Engineer: A phenylalanine on one of the target's helices sits amid several of the nanobody's side chains. What are we looking at?

Analyst: The target is a bacterial N-acetyltransferase domain-containing protein. Every structure and outcome we discuss is a model's prediction, with no experiment behind it.

Engineer: The target sequence is MKHSQFRASGVRLSVVSPDSPAAQYCLERYFEELAARFESGYDPALGISATPAELTPPQGYFVVATLDEEPIGCGALKCHAAHGEIKRMWVAKSARGLGLGARILLHLEDLARQRRLPLLRLETNKALTEAQALYRRHGFREVPAFNDEPYAQHWFEKALA

The starting nanobody, our first reference, is QVQLVESGGGLVQAGGSLRLSCTASGYISSIFRMAWYRQAPGKERELVAAISYYKDTKYADSVKGRFTISRDNTKNTVSLQMDSLKPEDTAVYYCNAATLDRETLGVESFWGQGTQVTVSS

Here is the predicted structure of the unmutated complex.
Amino acid sequence: MKHSQFRASGVRLSVVSPDSPAAQYCLERYFEELAARFESGYDPALGISATPAELTPPQGYFVVATLDEEPIGCGALKCHAAHGEIKRMWVAKSARGLGLGARILLHLEDLARQRRLPLLRLETNKALTEAQALYRRHGFREVPAFNDEPYAQHWFEKALA
Amino acid sequence: QVQLVESGGGLVQAGGSLRLSCTASGYISSIFRMAWYRQAPGKERELVAAISYYKDTKYADSVKGRFTISRDNTKNTVSLQMDSLKPEDTAVYYCNAATLDRETLGVESFWGQGTQVTVSS
Repeated sequence: MKHSQFRASGVRLSVVSPDSPAAQYCLERYFEELAARFESGYDPALGISATPAELTPPQGYFVVATLDEEPIGCGALKCHAAHGEIKRMWVAKSARGLGLGARILLHLEDLARQRRLPLLRLETNKALTEAQALYRRHGFREVPAFNDEPYAQHWFEKALA
Repeated sequence: QVQLVESGGGLVQAGGSLRLSCTASGYISSIFRMAWYRQAPGKERELVAAISYYKDTKYADSVKGRFTISRDNTKNTVSLQMDSLKPEDTAVYYCNAATLDRETLGVESFWGQGTQVTVSS
């Protein structure tokens, strides 16, 4: 049996304002999950932030996945001069196991290619093993740390050609 | 700004019970996480229990089965029922609330002033 009555084919991906209600809902769920998963707890003062401007075109993109107008996942792309940075990847529990993380990741990758960015980067926490598997399956390889994110233990890159 | 008002601390004998309460007030669209932390003299502040807007909970191992966290999303109140109290539970207990900071798209965290819980042997 699938994980829910929910069908992945009804899911729509959209670029939205990070200030939109759908984006705000996803960000709240993302941070709830971070706080729940991390062994030492989550101190927001220690994490690396991103402003709304940094996640708004053309500086970046915030993508929300919706089903029947309900936000069920998100991801963001922050555009640097020579690389894209993937941030804020989240999928609702009810929507896991249906390939939605991959769909969001590929959508962000398409946006980066449209921006002619030659490289994608991201970091993740060791406790988020599902995310690590997703990135490796999609051609990311692990690299030495490129930032000081205190909650990250794994850093990844993917060349876009 | 968000203000947190704590109540319910005090002195209790080992094996007894206390109920802590904390209400968040001020301009708040949503508090996605409320929690209780504690700090004993000479020790670092540690998480005791946390509860999400959707009622998902997490407990420190030292309090599992003895403490119960709950929240009322309408009143933005979090409570901690503390049963089977031990002298080791003696600490200042702090209420914590987390919201999304709209300017940084990160977490903004608010803390109460703390309430003393003392468990005598």

Numbering is sequential along each chain, rather than by an antibody scheme. How do they meet?

Analyst: That phenylalanine is the target's Phe31, contacted by binder Phe32 in CDR1 and by Leu100 and Val107 in CDR3. CDR2 lies along the same helix, while binder Thr104 and Leu105 reach the stretch around target Ala50.

Engineer: What happens with F32H in CDR1, plus S52Y and K58F in CDR2?

Analyst: The variant scores far below the reference. It has no reliable pose, so its contacts are unknown. Originally, binder Phe32 packs against target Glu28, Phe31 and Glu32, Ser52 meets Glu32, and Lys58 hydrogen-bonds to the Ala36 backbone. Any of the changes could be responsible.

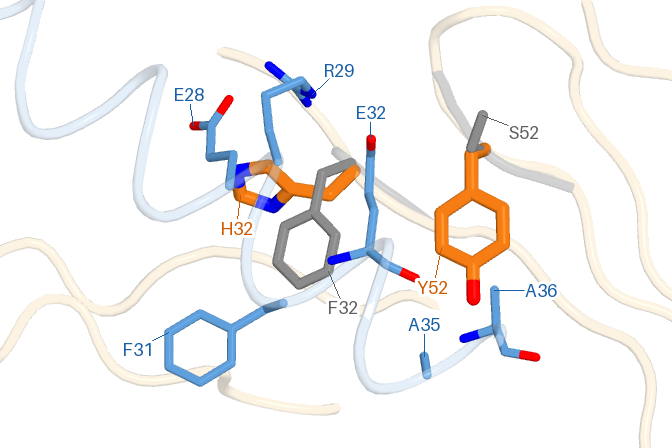
F32H and S52Y overlaid on the earlier pose near target Glu28, Phe31 and Glu32, with old side chains gray, new ones orange and target residues blue. Each close-up shows one of several predicted models, with close polar atoms joined by dashes; the text goes by what most predictions agree on, which may be fewer bonds.

Engineer: And F32Y alone?

Analyst: Predicted binding is sharply reduced, and the model cannot place the nanobody with confidence. Tyrosine only adds a hydroxyl, which suggests that the spot beside target Phe31 lacks room or a polar partner for it.

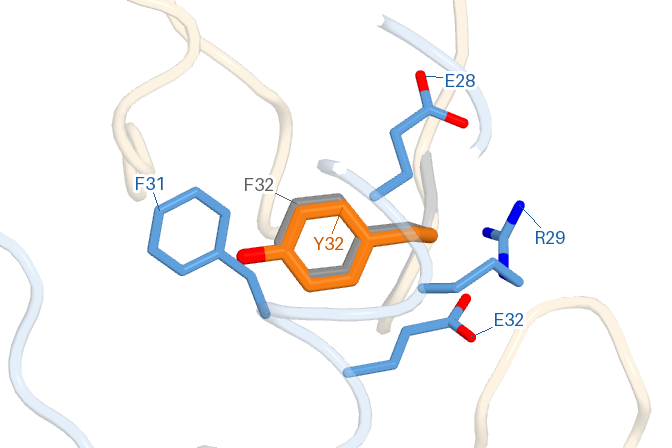
F32Y overlaid on the earlier pose, with target Glu28, Arg29, Phe31 and Glu32.

Engineer: What about F32R with L100V and L105F in CDR3?

Analyst: This scores far below the reference, with no dependable pose. In the reference, binder Leu100 rests on target Gln24, Leu27, Glu28 and Phe31, and Leu105 on Pro18, Leu27, Thr51 and Pro52. The variant adds charge and reshapes both leucines within a largely nonpolar contact, but those effects can't be separated.

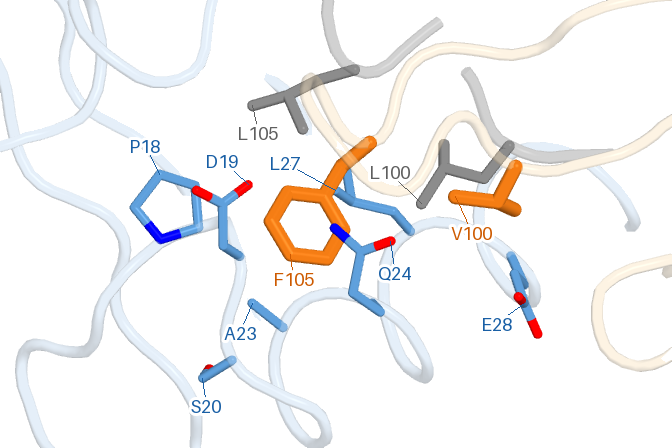
L105F and L100V overlaid on the earlier pose near target Pro18, Gln24 and Leu27.

Engineer: How does E103R in CDR3 fare?

Analyst: Predicted affinity rises, and this becomes the reference. Glutamate and arginine both just graze target Thr51 and Pro52, though binder Leu105 gains packing on target Leu55. A positive charge may suit this acidic site, but no salt bridge appears to confirm that.

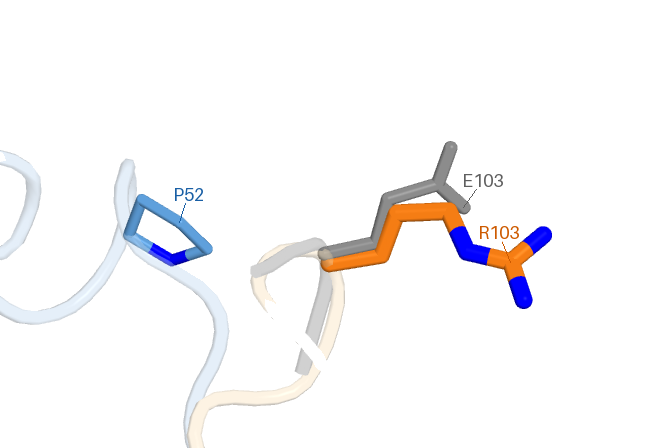
E103R beside target Pro52.

Engineer: And Y54F in CDR2?

Analyst: The modelled interface improves, so Phe54 is carried forward with Arg103. Either ring lies against target Tyr25 and Arg29. With the partners unchanged, the likely reading is that the hydroxyl contributes little and costs something to shield from water.

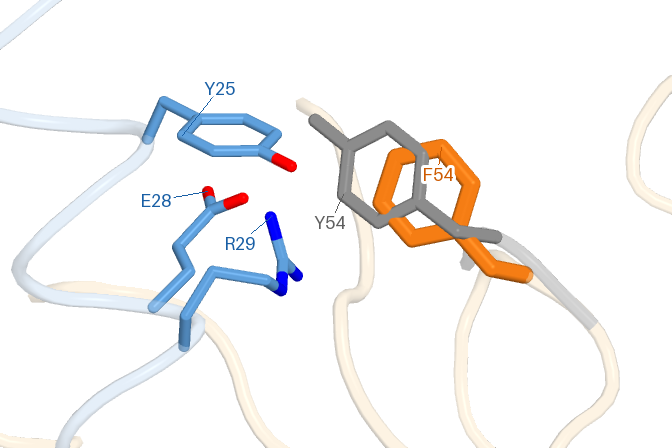
Y54F with target Tyr25, Glu28 and Arg29.

Engineer: What does G106A in CDR3 do?

Analyst: Predicted affinity falls steeply, and no trustworthy pose emerges. Binder Gly106 only brushes target Phe31. A methyl group may crowd that ring, or the loop may need a backbone shape that glycine adopts most easily.

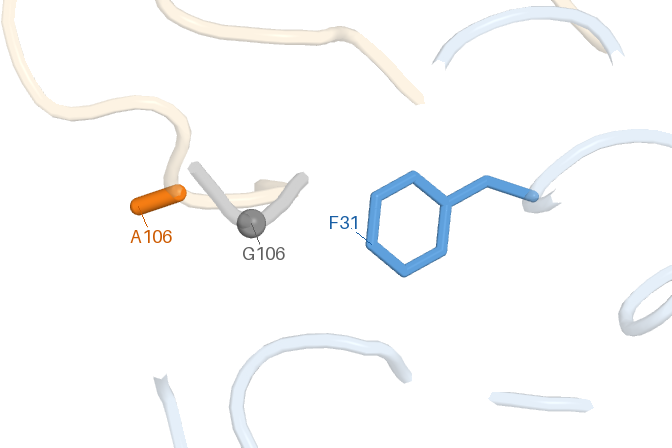
G106A beside target Phe31.

Engineer: Suppose we combine R33S, Y53H and L100F, one in each CDR?

Analyst: That variant scores far below the reference and lacks a confident placement. Beforehand, binder Arg33 packs on target Ala35, Tyr53 skims Glu32, and Leu100 fits against Gln24, Leu27 and Phe31. A rigid ring could fit poorly in leucine's place, though the other changes may matter too.

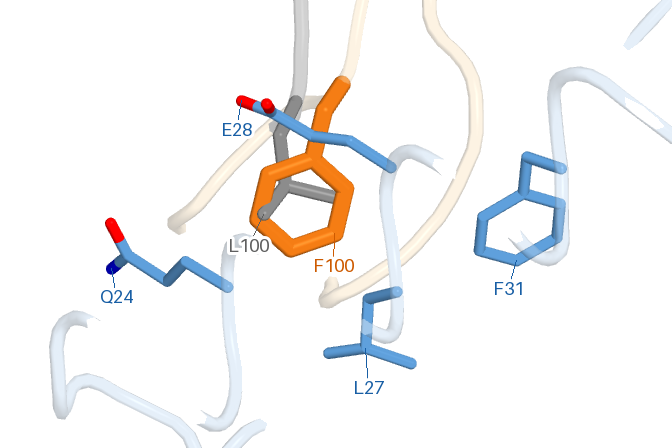
L100F with target Gln24, Leu27, Glu28 and Phe31.

Engineer: What about S30P in CDR1 with R103S and G106K?

Analyst: Predicted binding is greatly reduced, with the pose unresolved. The original residues only lightly touch the target: Ser30 at Glu28, Arg103 at Thr51 and Pro52, and Gly106 at Phe31. Losing the glycine is a plausible cause, given the alanine result, but proline also constrains CDR1 and the arginine is gone.

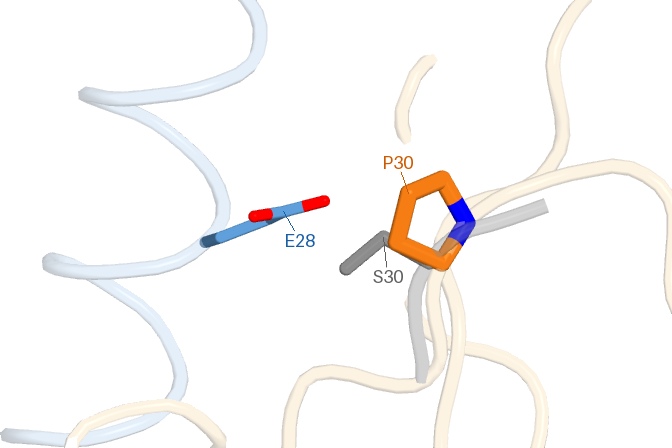
S30P overlaid on the earlier pose beside target Glu28.

Engineer: And F32L?

Analyst: The modelled interface deteriorates severely, leaving no reliable pose. Leucine is hydrophobic, but not flat or aromatic. Taken with tyrosine, this suggests that target Glu28, Phe31 and Glu32 favor the particular shape of an unsubstituted phenyl ring.

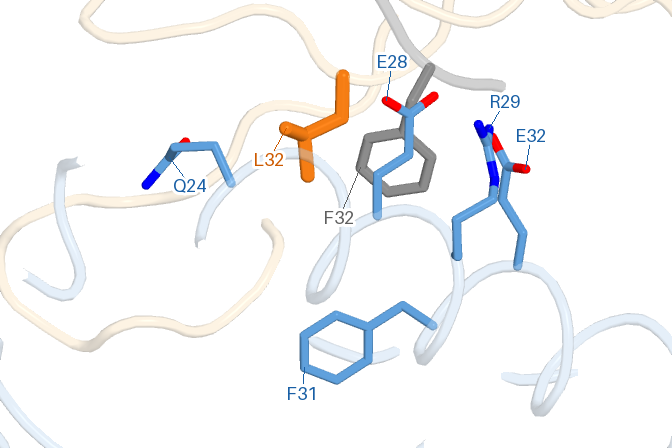
F32L among target Gln24, Glu28, Arg29, Phe31 and Glu32.

Engineer: How does L100I compare?

Analyst: It scores far below the reference. Isoleucine keeps target Leu27 and Phe31 but trades Gln24 for Glu28. Binder Arg102 gains packing on Gln24 and a hydrogen bond to the Asp19 backbone, and the binder's Tyr53 backbone bonds to Glu32. Meanwhile, binder Arg33 loses Ala35 and Lys58 loses its bond to Ala36. Branching nearer the backbone seems to shift the whole fit.

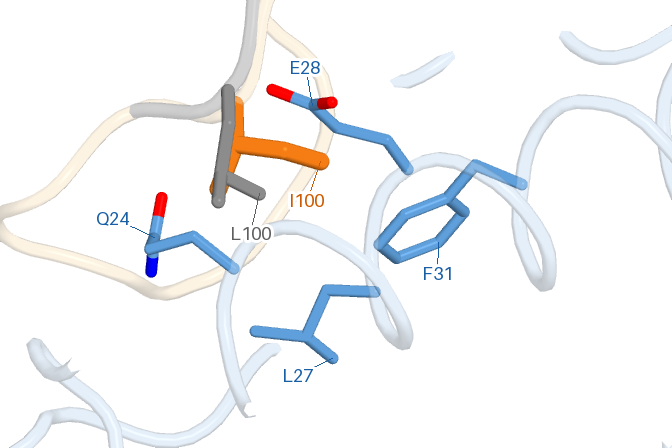
L100I with target Gln24, Leu27, Glu28 and Phe31.

Engineer: And R103P?

Analyst: Predicted affinity falls. Proline skims target Thr51 and Pro52 just as arginine does, so the contacts don't explain it. Lost positive charge or a constrained loop could.

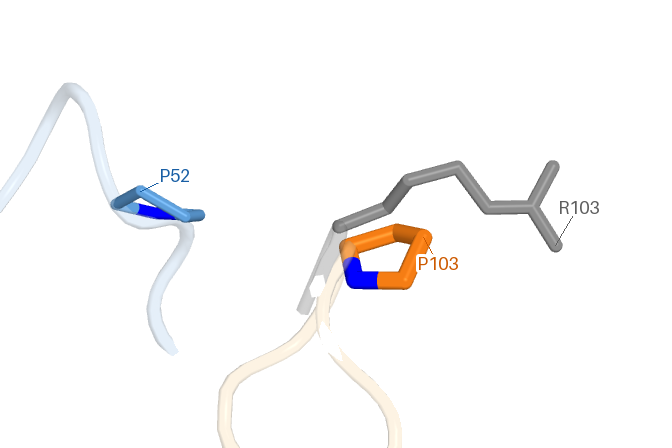
R103P beside target Pro52.

Engineer: What comes of S30H and R33Y in CDR1, with A98L in CDR3?

Analyst: Predicted binding is improved, and all three changes enter the reference. His30 hydrogen-bonds to target Glu28, which serine only grazed. Tyr33 keeps arginine's contact with Ala35 and adds Glu32. Leu98 brushes Ala35, where alanine had no steady contact. The binder's framework also gains contacts: Tyr37 packs on target Ser40 and Gly41, and Arg45 bonds to the Ser40 backbone. The broader footprint probably helps, but no single change can take the credit.

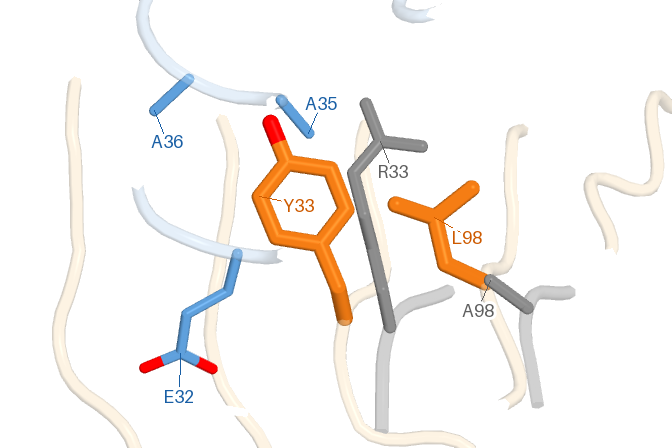
R33Y and A98L near target Glu32, Ala35 and Ala36.

Engineer: What about E108L in CDR3?

Analyst: Predicted binding is essentially unchanged, so the reference stays. Neither side chain holds a steady target contact, which may be why. Elsewhere, the binder's Arg45 backbone bonds to target Ser40, Leu105 packs on Ala50, and binder Glu46 no longer sits near the like-charged Glu39, all without a net gain.

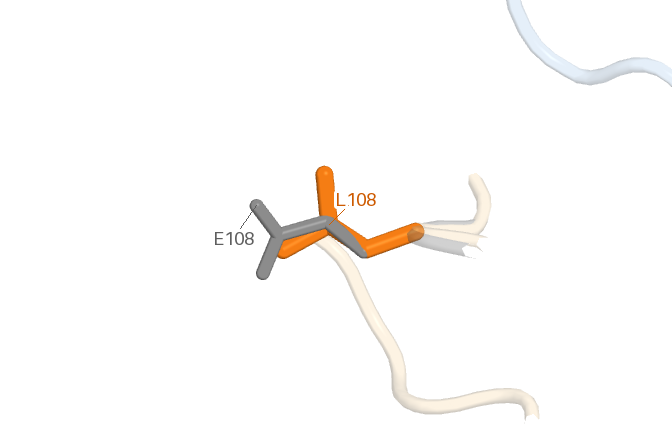
E108L, with no target residue near enough to draw.

Engineer: And Y33F?

Analyst: It scores about level with the reference, and Tyr33 stays. Phenylalanine retains target Glu32 and Ala35 and adds Ala36. Binder Glu46 again leaves Glu39, but Thr104 loses its backbone bond to target Ala50. The hydroxyl appears dispensable here.

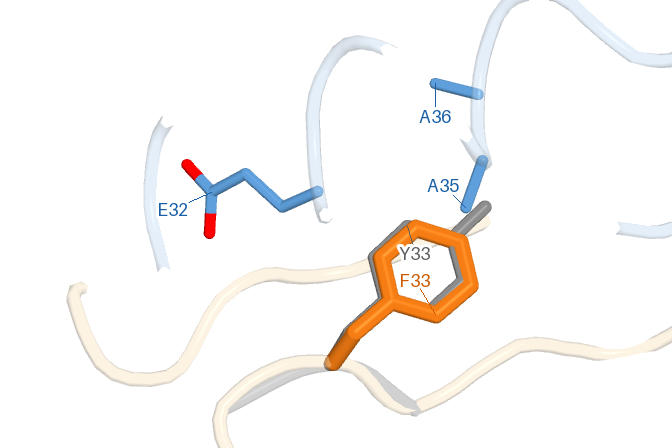
Y33F with target Glu32, Ala35 and Ala36.

Engineer: What does S109R in CDR3 give?

Analyst: The modelled interface deteriorates. Serine packs on target Pro44, whereas arginine forms a salt bridge with Asp43 and bonds to the Tyr42 backbone. However, binder Tyr37 and Arg45 lose their hold on the target's Ser40 and Gly41 segment. That loss apparently outweighs the new charge pair.

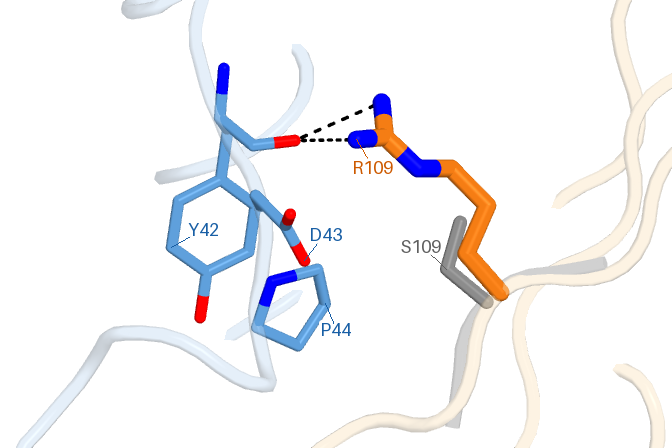
S109R with target Tyr42, Asp43 and Pro44.

Engineer: And L100W, T104Y and G106W together in CDR3?

Analyst: Predicted affinity falls a long way. Trp100 keeps leucine's partners and hydrogen-bonds to target Gln24. Trp106 spreads over Phe31, Pro44 and Gly47 through Ser49, bonding to the Pro44 backbone. Yet Tyr104 loses threonine's backbone bond to Ala50, binder Leu105 leaves Thr51, and Arg45 loses its bond to Ser40. The bulky rings may displace the loop, though their separate effects are unknown.

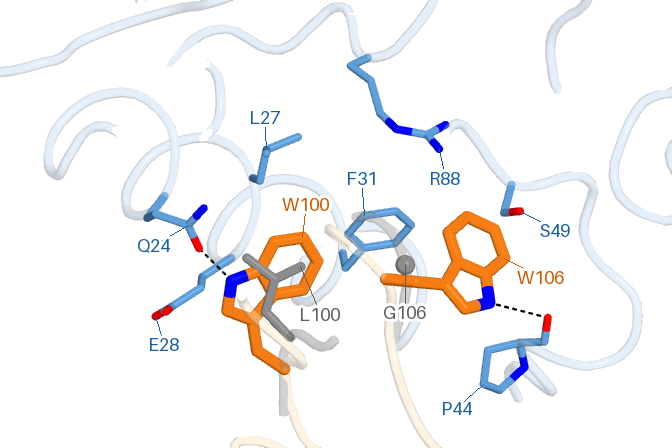
L100W and G106W near target Gln24, Leu27, Phe31, Pro44 and Ser49.

Engineer: Which design comes out best overall?

Analyst: The one carrying S30H, R33Y, Y54F, A98L and E103R. It scores far above the start, with a confidently predicted interface.

Its sequence is QVQLVESGGGLVQAGGSLRLSCTASGYISHIFYMAWYRQAPGKERELVAAISYFKDTKYADSVKGRFTISRDNTKNTVSLQMDSLKPEDTAVYYCNALTLDRRTLGVESFWGQGTQVTVSS

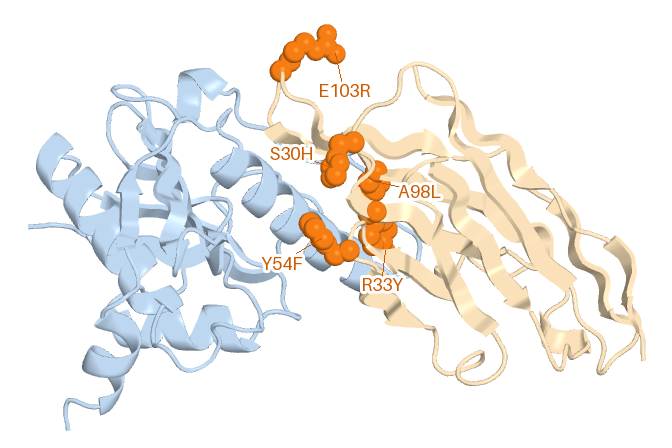
The final complex, with the target pale blue, the binder pale orange and side chains differing from the start as orange spheres.

Engineer: So what does this target want from a binder?

Analyst: The predictions favor a closely fitted nonpolar core around target Leu27 and Phe31, with binder Phe32, Leu100 and Gly106 intact, since even conservative replacements fare badly. Leu105 and Val107 extend that core, though neither is varied alone.

Around it, they favor phenylalanine at binder position 54, arginine at 103, and tyrosine or phenylalanine at 33, accompanied by His30 and Leu98. Position 108 looks tolerant. They disfavor proline at 103, added bulk in the core, and new contacts that cost the framework its hold near target Ser40, even when the gain is a salt bridge.